# Substitutions in a nanobody against an IrrE N-terminal-like domain-containing protein

Target, an IrrE N-terminal-like domain-containing protein from Bacteroidota: MDENTFHTILNFLGEIGIKVVLSPLNEPTFLPGLKIQDGGLIIDTDKLSYPGDILHEAGHIAVTGIDTRPLLNEELIKNDHSSGGKEMAAIAWSYAACKYLNIDPVHVFHADGYKGAADNILENFNAGRYFGVPLLAYYGMTNDATTHKTPDNQYITYPGMKHWLSQID

Starting nanobody, numbered sequentially along its chain: EVQLVESGGGLVQPGGSLRLSCAASGRTSDDLFMGWFRQAPGQEREFVALIIIGFGVPDYSDSAKGRFTISRDNAKNTVYLQMNSLKPEDTGVYFCAAFDASRGSSFYWGQGTQVTVSS

The predicted pose of the binder on its target:
């Protein structure tokens, strides 16, 4: 695991207000070495395989509404995504984070992820063929250039982000 | 697991229209994304359109906007891609895709249906 990438990601999460706790995880987790609890992220560095998985999990926290986010845990994510495309928004969010941090997105969209679809997701996003952006825009986090008639240079559009956390309830 | 059955491909002249269908069966949920990617020979599978089954908000690539419409039939758990004003550049195999939105989930792919736009 690239320690520079890991520390860059952790500093970013701290700056945007996502709590991180480094602690052993003795129970099986959905992703190796990562658990969402109380609106934050618990990281077991001995079990973490891909530092980019931190950004993906942070994306789920980030797109969660203001009232629910401090309570977010593994069970709430599982139940909450039945109401909309939170996973698709988290994909778009994590890509934008990689661009902002100058991290190769392959750290998030790696070969062991997305049942072999990670390369295709990355190829499309790198070519400017995004998906999930309308949800981020709905959450008040960015603007979707495809819904504006004449984009303004001072008007932040995806993959630029106005806010890294959801602005709605 | 999700199983995808797609249809509607064919040969059409430039300017013509086709309607693709994809029916999902097996484990389906409100957060299942369904949509279409396409692949020309020697090219990557290119995103065309996606729709969230439960939410109903469409998401289009730049090449699809204004010409293609994705829609759904909740009763049949089926999504459609209406393709109008077809161009030779739209030629390719169109794959139905479904994305089960639990964290770290993968795309499910159909077998593809050929669309050929040629005079």
């Amino acid at each position: 695991m690239d320690e520079n990438t890991f520390h860059t990601i952790l500093n970013f999460l701290g700056e945007i207000g996502i709590k991180v706790v480094l602690s052993p995880l003795n129970e099986p987790t959905f992703l190796p070495g990562l658990k969402i609890q109380d609106g934050g992220l618990i990281i077991d560095t001995d079990k973490l395989s891909y530092p980019g998985d931190i950004l993906h999990e942070a994306g789920h926290i980030a797109v969660t509404g203001i009232d629910t986010r401090p309570l977010l845990n593994e069970e709430l994510i599982k139940n909450d995504h039945s109401s909309g495309g939170k996973e698709m928004a988290a994909i778009a969010w994590s890509y934008a984070a990689c661009k902002y941090l100058n991290i190769d997105p392959v750290h998030v969209f790696h070969a062991d992820g997305y049942k072999g679809a990670a390369d295709n997701i990355l190829e499309n996003f790198n070519a400017g063929r995004y998906f999930g952006v309308p949800l981020l825009a709905y959450y008040g986090m960015t603007n979707d250039a495809t819904t504006h008639k004449t984009p303004d240079n001072q008007y932040i559009t995806y993959p630029g982000m106005k806010h890294w956390l959801s602005q709605i309830d | 697991e999700v199983q995808l059955v797609e249809s509607g491909g064919g040969l059409v002249q430039p300017g013509g229209s086709l309607r693709l269908s994809c029916a999902a069966s097996g484990r389906t949920s409100d957060d299942l994304f369904m949509g279409w990617f396409r692949q020309a020979p020697g090219q990557e599978r290119e995103f065309v359109a996606l729709i969230i089954i439960g939410f109903g908000v469409p998401d289009y690539s730049d090449s699809a906007k204004g010409r293609f419409t994705i829609s759904r039939d909740n009763a049949k758990n089926t999504v459609y891609l209406q393709m109008n004003s077809l161009k030779p550049e739209d030629t390719g195999v169109y794959f139905c895709a479904a994305f089960d939105a639990s964290r770290g989930s993968s795309f499910y792919w159909g077998q593809g249906t050929q669309v050929t736009v040629s005079s």

All structures and binding effects described here are computed predictions, and none has been measured.

## Threonine in place of Ile52

How does this CDR2 mutant compare with its parent, the starting nanobody?

It scores far below the parent, which is kept. Ile52 lies against the target's Leu135, whereas the mutant cannot be placed reliably on the target. Threonine is shorter and carries a hydroxyl, which probably suits this nonpolar spot poorly.

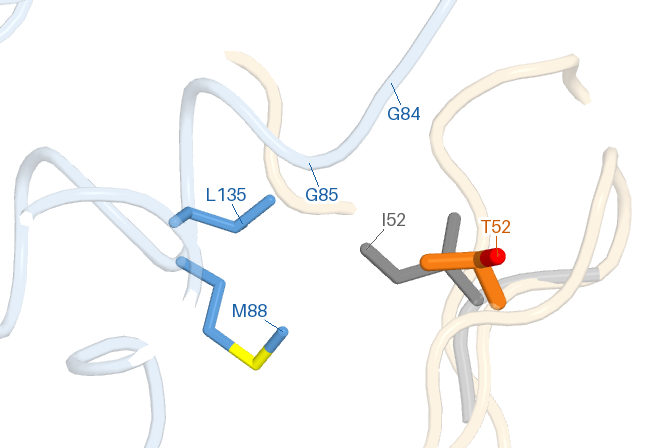
Threonine in place of Ile52, overlaid on the parent's pose near Met88 and Leu135, with the old side chain gray, the new one orange and target residues blue. In every panel, a dashed line is a polar contact in that particular model; the description keeps to bonds found in a majority of the models.

## Phenylalanine in place of Leu50, tyrosine in place of Asp59, isoleucine in place of Ser102

What comes of enlarging these side chains in CDR2 and CDR3?

The calculation disfavors the mutant. In the parent, Leu50 and Asp59 both touch the target's Phe131, Asp59 also hydrogen-bonds to the backbone of Gly132, and Ser102 grazes Glu87. Crowding is plausible, but the mutant's pose is uncertain and no single substitution can be blamed.

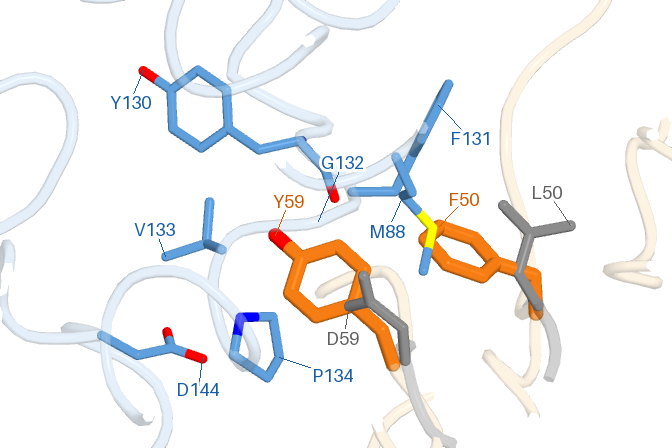
Tyrosine at 59 and phenylalanine at 50, overlaid on the parent's pose near target Phe131, Gly132 and Pro134.

## Lysine in place of Asp30, phenylalanine in place of Gly104, tryptophan in place of Phe107

How does a CDR1 charge reversal fare alongside added bulk in CDR3?

The combination is predicted to be strongly deleterious, with no dependable pose. The nanobody's Asp30 has no lasting contact, but Gly104 skirts the target's Phe30, His56 and Glu87, and Phe107 rests on Ala117, Ile121 and Phe131. Either larger ring might not fit.

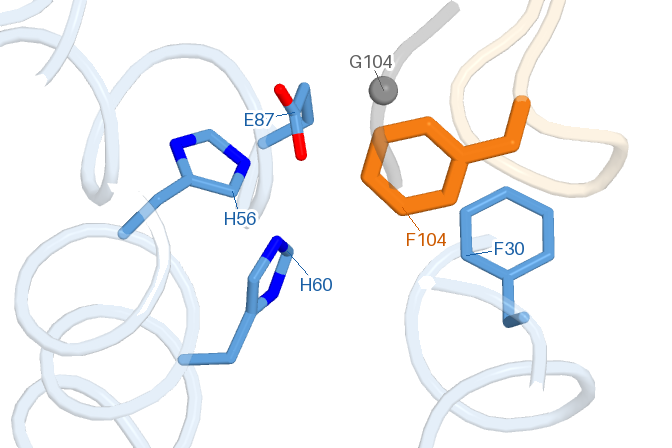
Phenylalanine at 104, overlaid on the parent's pose near target Phe30, His56, His60 and Glu87.

## Lysine in place of Arg103

What happens when one positive side chain replaces another in CDR3?

This mutant is a poorer predicted binder and has no reliable pose. Arg103 forms salt bridges with the target's Glu57 and Glu74 and lies against Phe30, His60 and Ile77. Lysine keeps the charge, so arginine's reach and its flat, hydrogen-bonding guanidinium group seem to matter too.

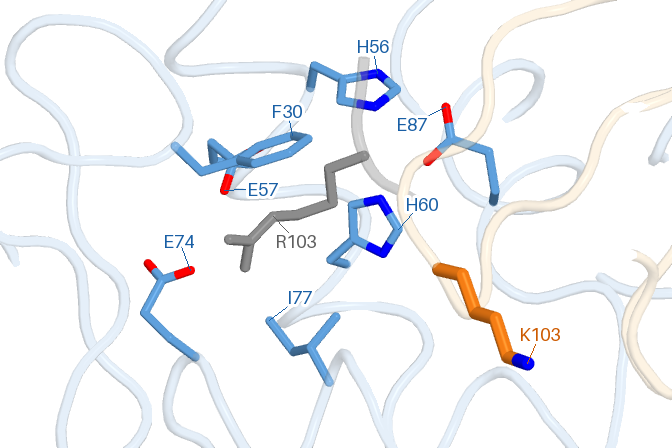
Lysine at 103, overlaid on the parent's pose near target Phe30, Glu57 and Glu74.

## Valine in place of Phe55, leucine in place of Phe99, arginine in place of Ser105

What is the effect of removing aromatic rings from CDR2 and CDR3 while adding a positive charge?

The mutant scores above the parent and replaces it. Val55 still reaches the target's Leu135, and Leu99 trades Ile91 for Met88 while keeping Glu87 and Tyr114. Ser105 only brushes Tyr114, but Arg105 lies against Leu31, His56 and Tyr114, forms a salt bridge with Asp53 and hydrogen-bonds to Tyr114 through the backbone. Arginine is an appealing explanation, though the substitutions arrive together.

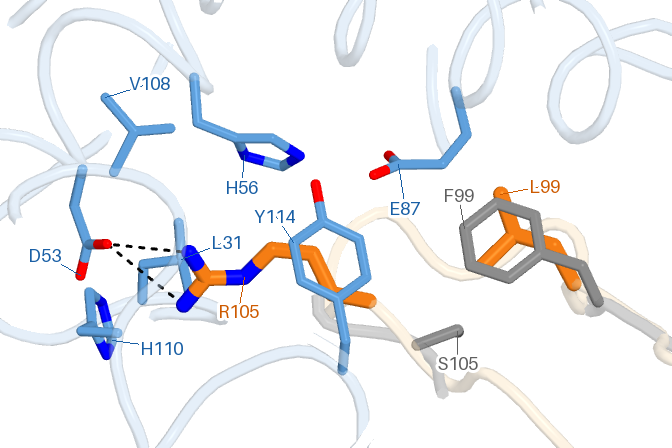
Arginine at 105 and leucine at 99, with target Leu31, Asp53, His56, Glu87 and Tyr114.

## Threonine in place of Ile52, tyrosine in place of Asp59, glycine in place of Arg103

How does the new parent respond to these CDR2 and CDR3 substitutions?

The calculation strongly disfavors them and finds no trustworthy pose. Glycine cannot make Arg103's salt bridges to the target's Glu57 and Glu74, and tyrosine may disturb Asp59's bond to Gly132. Thr52 is very costly even alone in the starting design, so their share is unclear.

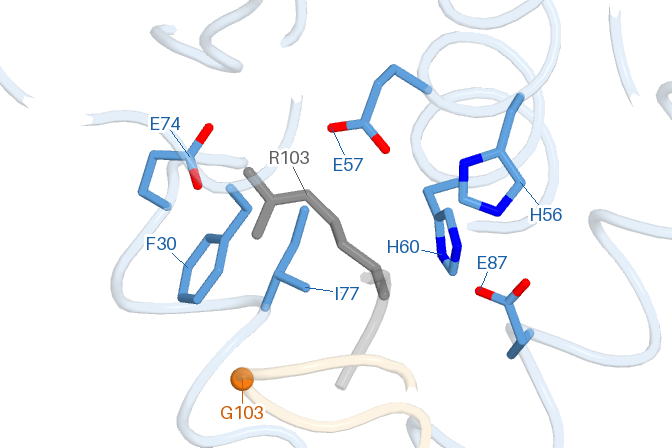
Glycine at 103, overlaid on the parent's pose near target Glu57, His60 and Glu74.

## Lysine in place of Gly54, proline in place of Arg103, serine in place of Arg105

What follows when CDR2 gains a lysine and CDR3 loses its arginines?

The mutant is a much poorer predicted binder, and its placement is uncertain. Gly54 only skims the target's Ser82, while the arginines pair with Glu57, Glu74 and Asp53. Losing those partners for an acidic patch probably hurts, and proline may also distort the loop.

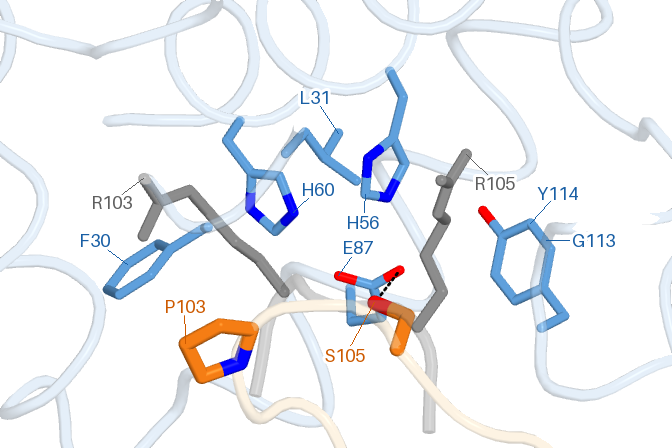
Serine at 105 and proline at 103, with target Phe30, Leu31, His56 and Tyr114.

## Proline in place of Asp31

How does a more rigid residue fare in CDR1?

Proline is predicted to be deleterious. The nanobody's Asp31 hydrogen-bonds to the target's Ser83 and, backbone to backbone, to Gly84, whereas Pro31 makes no lasting contact. Neighboring Leu32 now touches both of those residues, apparently without compensating. Proline's restricted backbone and missing amide hydrogen may be responsible.

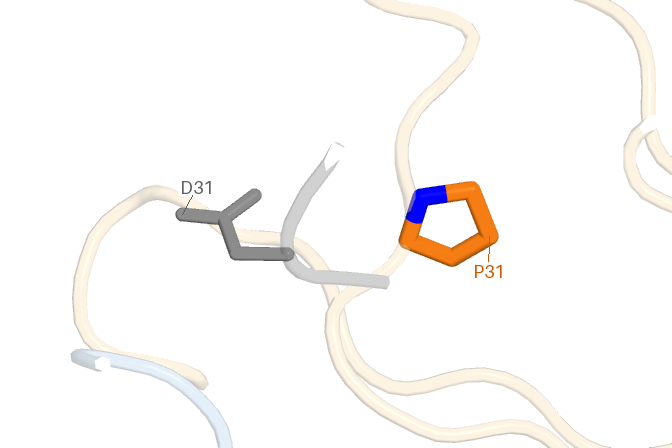
Proline at 31, with the parent overlaid on the mutant's pose and no target residue close enough to draw.

## Aspartate in place of Arg105

What does reversing this CDR3 charge do?

The mutant scores below the parent. Arg105's salt bridge to the target's Asp53 and backbone bond to Tyr114 disappear, and Asp105 merely brushes Leu31, Tyr114 and Lys115. This isolated substitution suggests that a long, positive side chain suits the acidic surroundings better than a short, negative one.

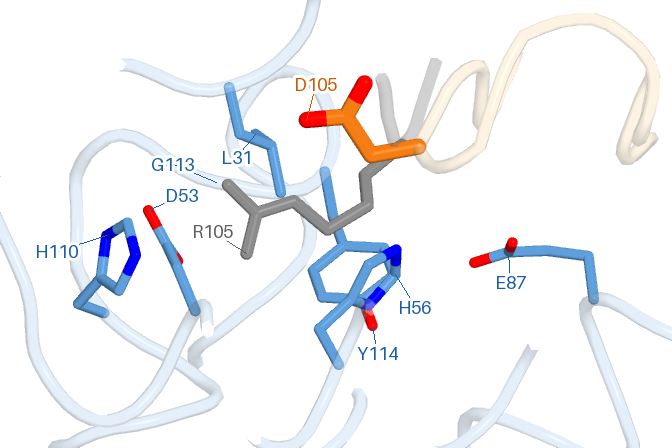
Aspartate at 105, with target Leu31, Asp53, Glu87 and Tyr114.

## Leucine in place of Asp30, threonine in place of Gly54, tryptophan in place of Ser106

How do these substitutions, one in each CDR, fare together?

They are predicted to be highly deleterious, leaving no dependable pose. The nanobody's Asp30 and Gly54 just graze the target's His81 and Ser82 respectively, and Ser106 touches Lys115. Such light contacts do not explain the loss, though bulk or altered loop shape might.

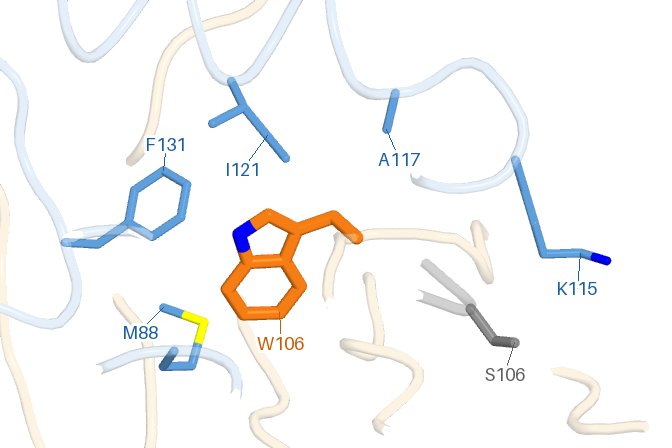
Tryptophan at 106, overlaid on the parent's pose near target Lys115, Ala117 and Ile121.

## Glutamate in place of Arg103

What is the effect of an acid at this CDR3 position?

It scores far below the parent and cannot be placed reliably. Glutamate would put a negative charge where arginine pairs with the target's Glu57 and Glu74. Repulsion could explain why it costs more than lysine does in the starting design.

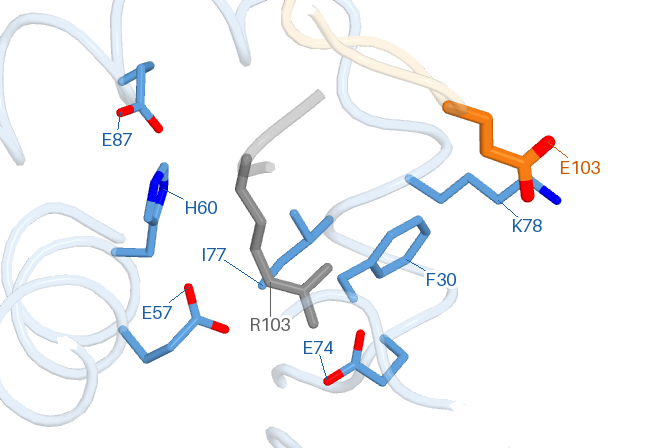
Glutamate at 103, overlaid on the parent's pose near target Glu57, Glu74 and Glu87.

## Methionine in place of Phe107

How does a flexible side chain compare with a ring here in CDR3?

Methionine is favored by the calculation, and the mutant becomes the parent. Both side chains lie against the target's Tyr114, Ala117 and Ile121, so the contacts alone do not explain the gain. A slimmer, pliable hydrophobic chain may fit more comfortably.

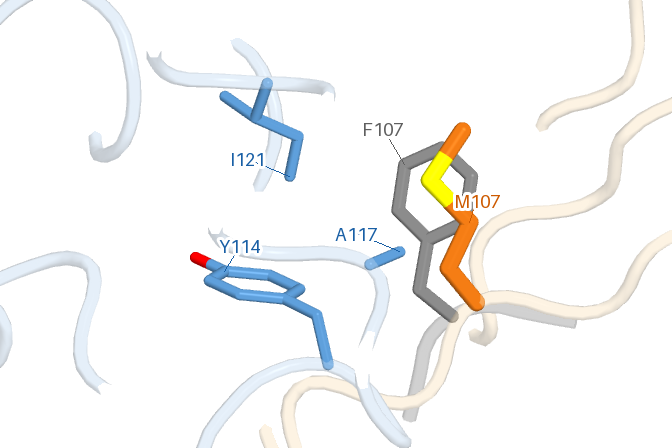
Methionine at 107, with target Tyr114, Ala117 and Ile121.

## Isoleucine in place of Asp31, valine in place of Ile52, serine in place of Ala101

What results from this set, which again spans all the CDRs?

The mutant is a far better predicted binder and is carried forward. Val52 keeps the target's Gly85 and Met88, gives up Leu135 and gains Gly84. Ile31 and Ser101 lose their predecessors' hydrogen bonds to Ser83 and make no lasting contact, while the nanobody's Leu32 gains Gly84 and Glu87, and its Phe47 gains Tyr130. Improved packing may outweigh the lost bonds, but no substitution can take sole credit. Valine resembles threonine in size, hinting that the trouble with Thr52 is its polarity.

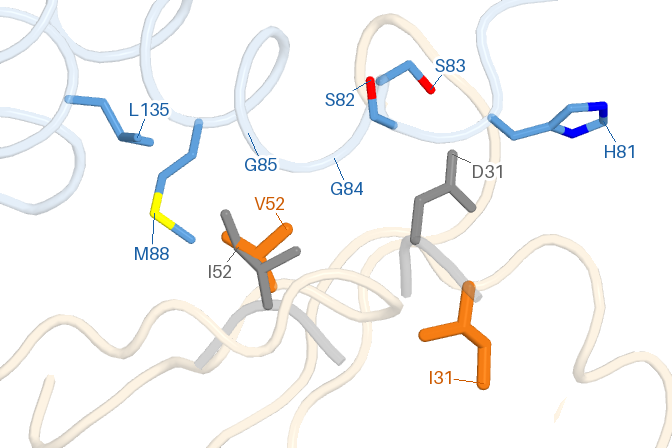
Valine at 52 and isoleucine at 31, with target Ser83, Gly84, Gly85, Met88 and Leu135.

## Histidine in place of Ser106

How does an imidazole ring fare at this CDR3 position?

It is predicted to be beneficial, giving a new parent. Like serine, histidine touches the target's Lys115, so the gain may be indirect. Arg103 acquires hydrogen bonds to the backbone of the target's Thr29 and Phe30. The backbone bond to Tyr114 passes from Met107 to Gly104, and Leu99 loses touch with Tyr114, suggesting that the loop resettles.

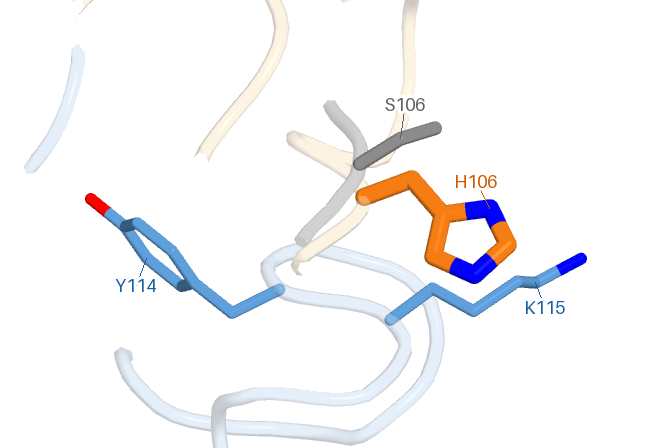
Histidine at 106, with target Tyr114 and Lys115.

## Leucine in place of Asp59

What happens when this CDR2 acid becomes a hydrocarbon of similar shape?

The calculation strongly disfavors the mutant, whose pose is unreliable. Asp59 sits against the target's Phe131 and Pro134 and hydrogen-bonds to the backbone of Gly132. Leucine's side chain cannot make that bond, which appears important despite the hydrophobic neighbors.

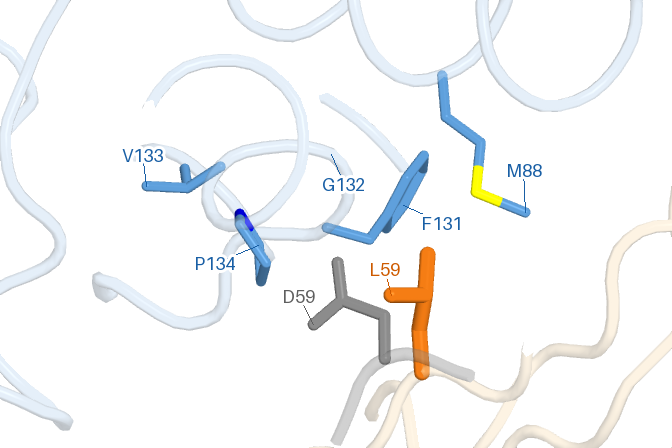
Leucine at 59, with target Phe131, Gly132 and Pro134.

## Tyrosine in place of Phe33, serine in place of Leu50, aspartate in place of His106

What comes of making a residue in each CDR more polar?

The mutant scores far below the parent, with no convincing pose. Phe33 covers the target's Met88 and Ile91, Leu50 covers Met88 and Phe131, and His106 meets Lys115. Hydroxyls probably suit the hydrophobic patch poorly, although the aspartate's effect cannot be separated out.

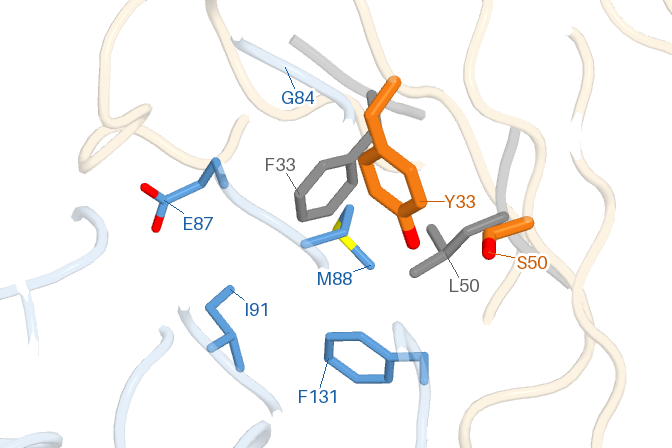
Tyrosine at 33 and serine at 50, with target Met88, Ile91 and Phe131.

## Glycine in place of Asp59, valine in place of Leu99, leucine in place of Arg105

How do smaller, uncharged residues fare at these CDR2 and CDR3 positions?

The result is a much poorer predicted binder whose placement is uncertain. Leu99 only grazes the target's Glu87 and Ala117 in this parent. The likelier costs are Asp59's hydrogen bond to Gly132 and Arg105's salt bridge, now made with Glu87.

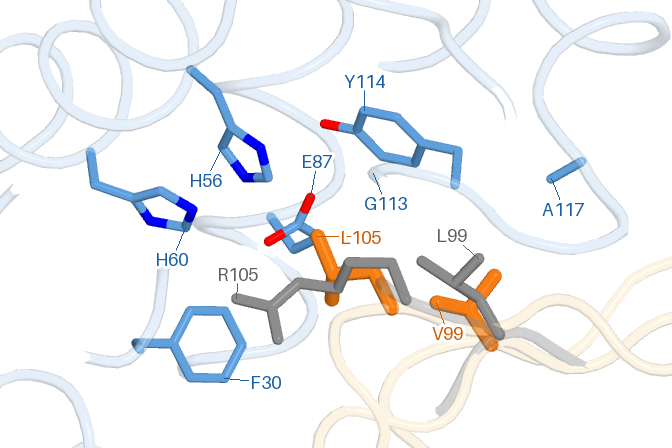
Leucine at 105 and valine at 99, overlaid on the parent's pose near target Phe30, Glu87 and Tyr114.

## The resulting design and the target's preferences

The best design is the mutant that introduces His106, and it also carries Ile31, Val52, Val55, Leu99, Ser101, Arg105 and Met107. It scores far above the starting nanobody, and its interface is predicted with confidence.

Its sequence: EVQLVESGGGLVQPGGSLRLSCAASGRTSDILFMGWFRQAPGQEREFVALIVIGVGVPDYSDSAKGRFTISRDNAKNTVYLQMNSLKPEDTGVYFCAALDSSRGRHMYWGQGTQVTVSS

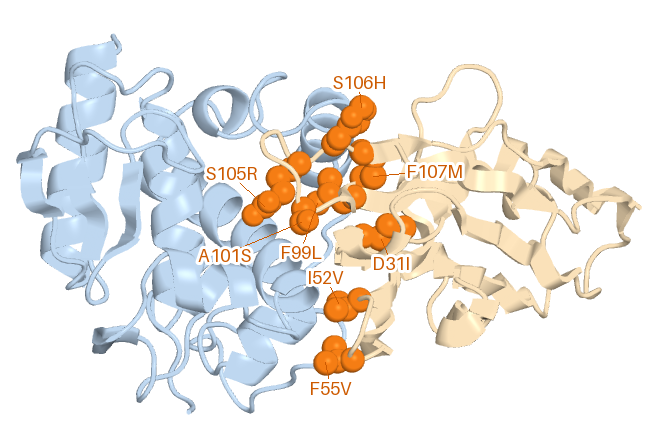
The final complex, with the target pale blue, the nanobody pale orange and side chains that differ from the start as orange spheres.

The predictions favor nonpolar side chains over the target's helical surface from Gly84 to Ile91 and neighboring Phe131, supplied by the nanobody's Leu32, Phe33, Leu50 and Val52. Beside these, they favor aspartate at 59, bonded to the target's Gly132 backbone. The framework contributes too, with Arg45 and Phe47 making backbone hydrogen bonds to the target's Asn124, and Arg45 also to Asn120, though no mutant tests them.

In CDR3, the calculation favors arginine at 103 and 105. Their partners shift between models: Arg103 ends up bonded to the backbone of the target's Thr29 and Phe30, and Arg105 paired with Glu87. Gly104, His106 and Met107 run along the target's loop from Tyr114 to Ala117, where histidine is preferred to serine and flexible methionine to phenylalanine.

The predictions argue against acids at 103 or 105, lysine at 103, threonine at 52, leucine at 59 and proline at 31. Bulky rings at 104, 106 or 107 and hydroxyls at 33 or 50 also look unfavorable, though that evidence comes only from combined substitutions.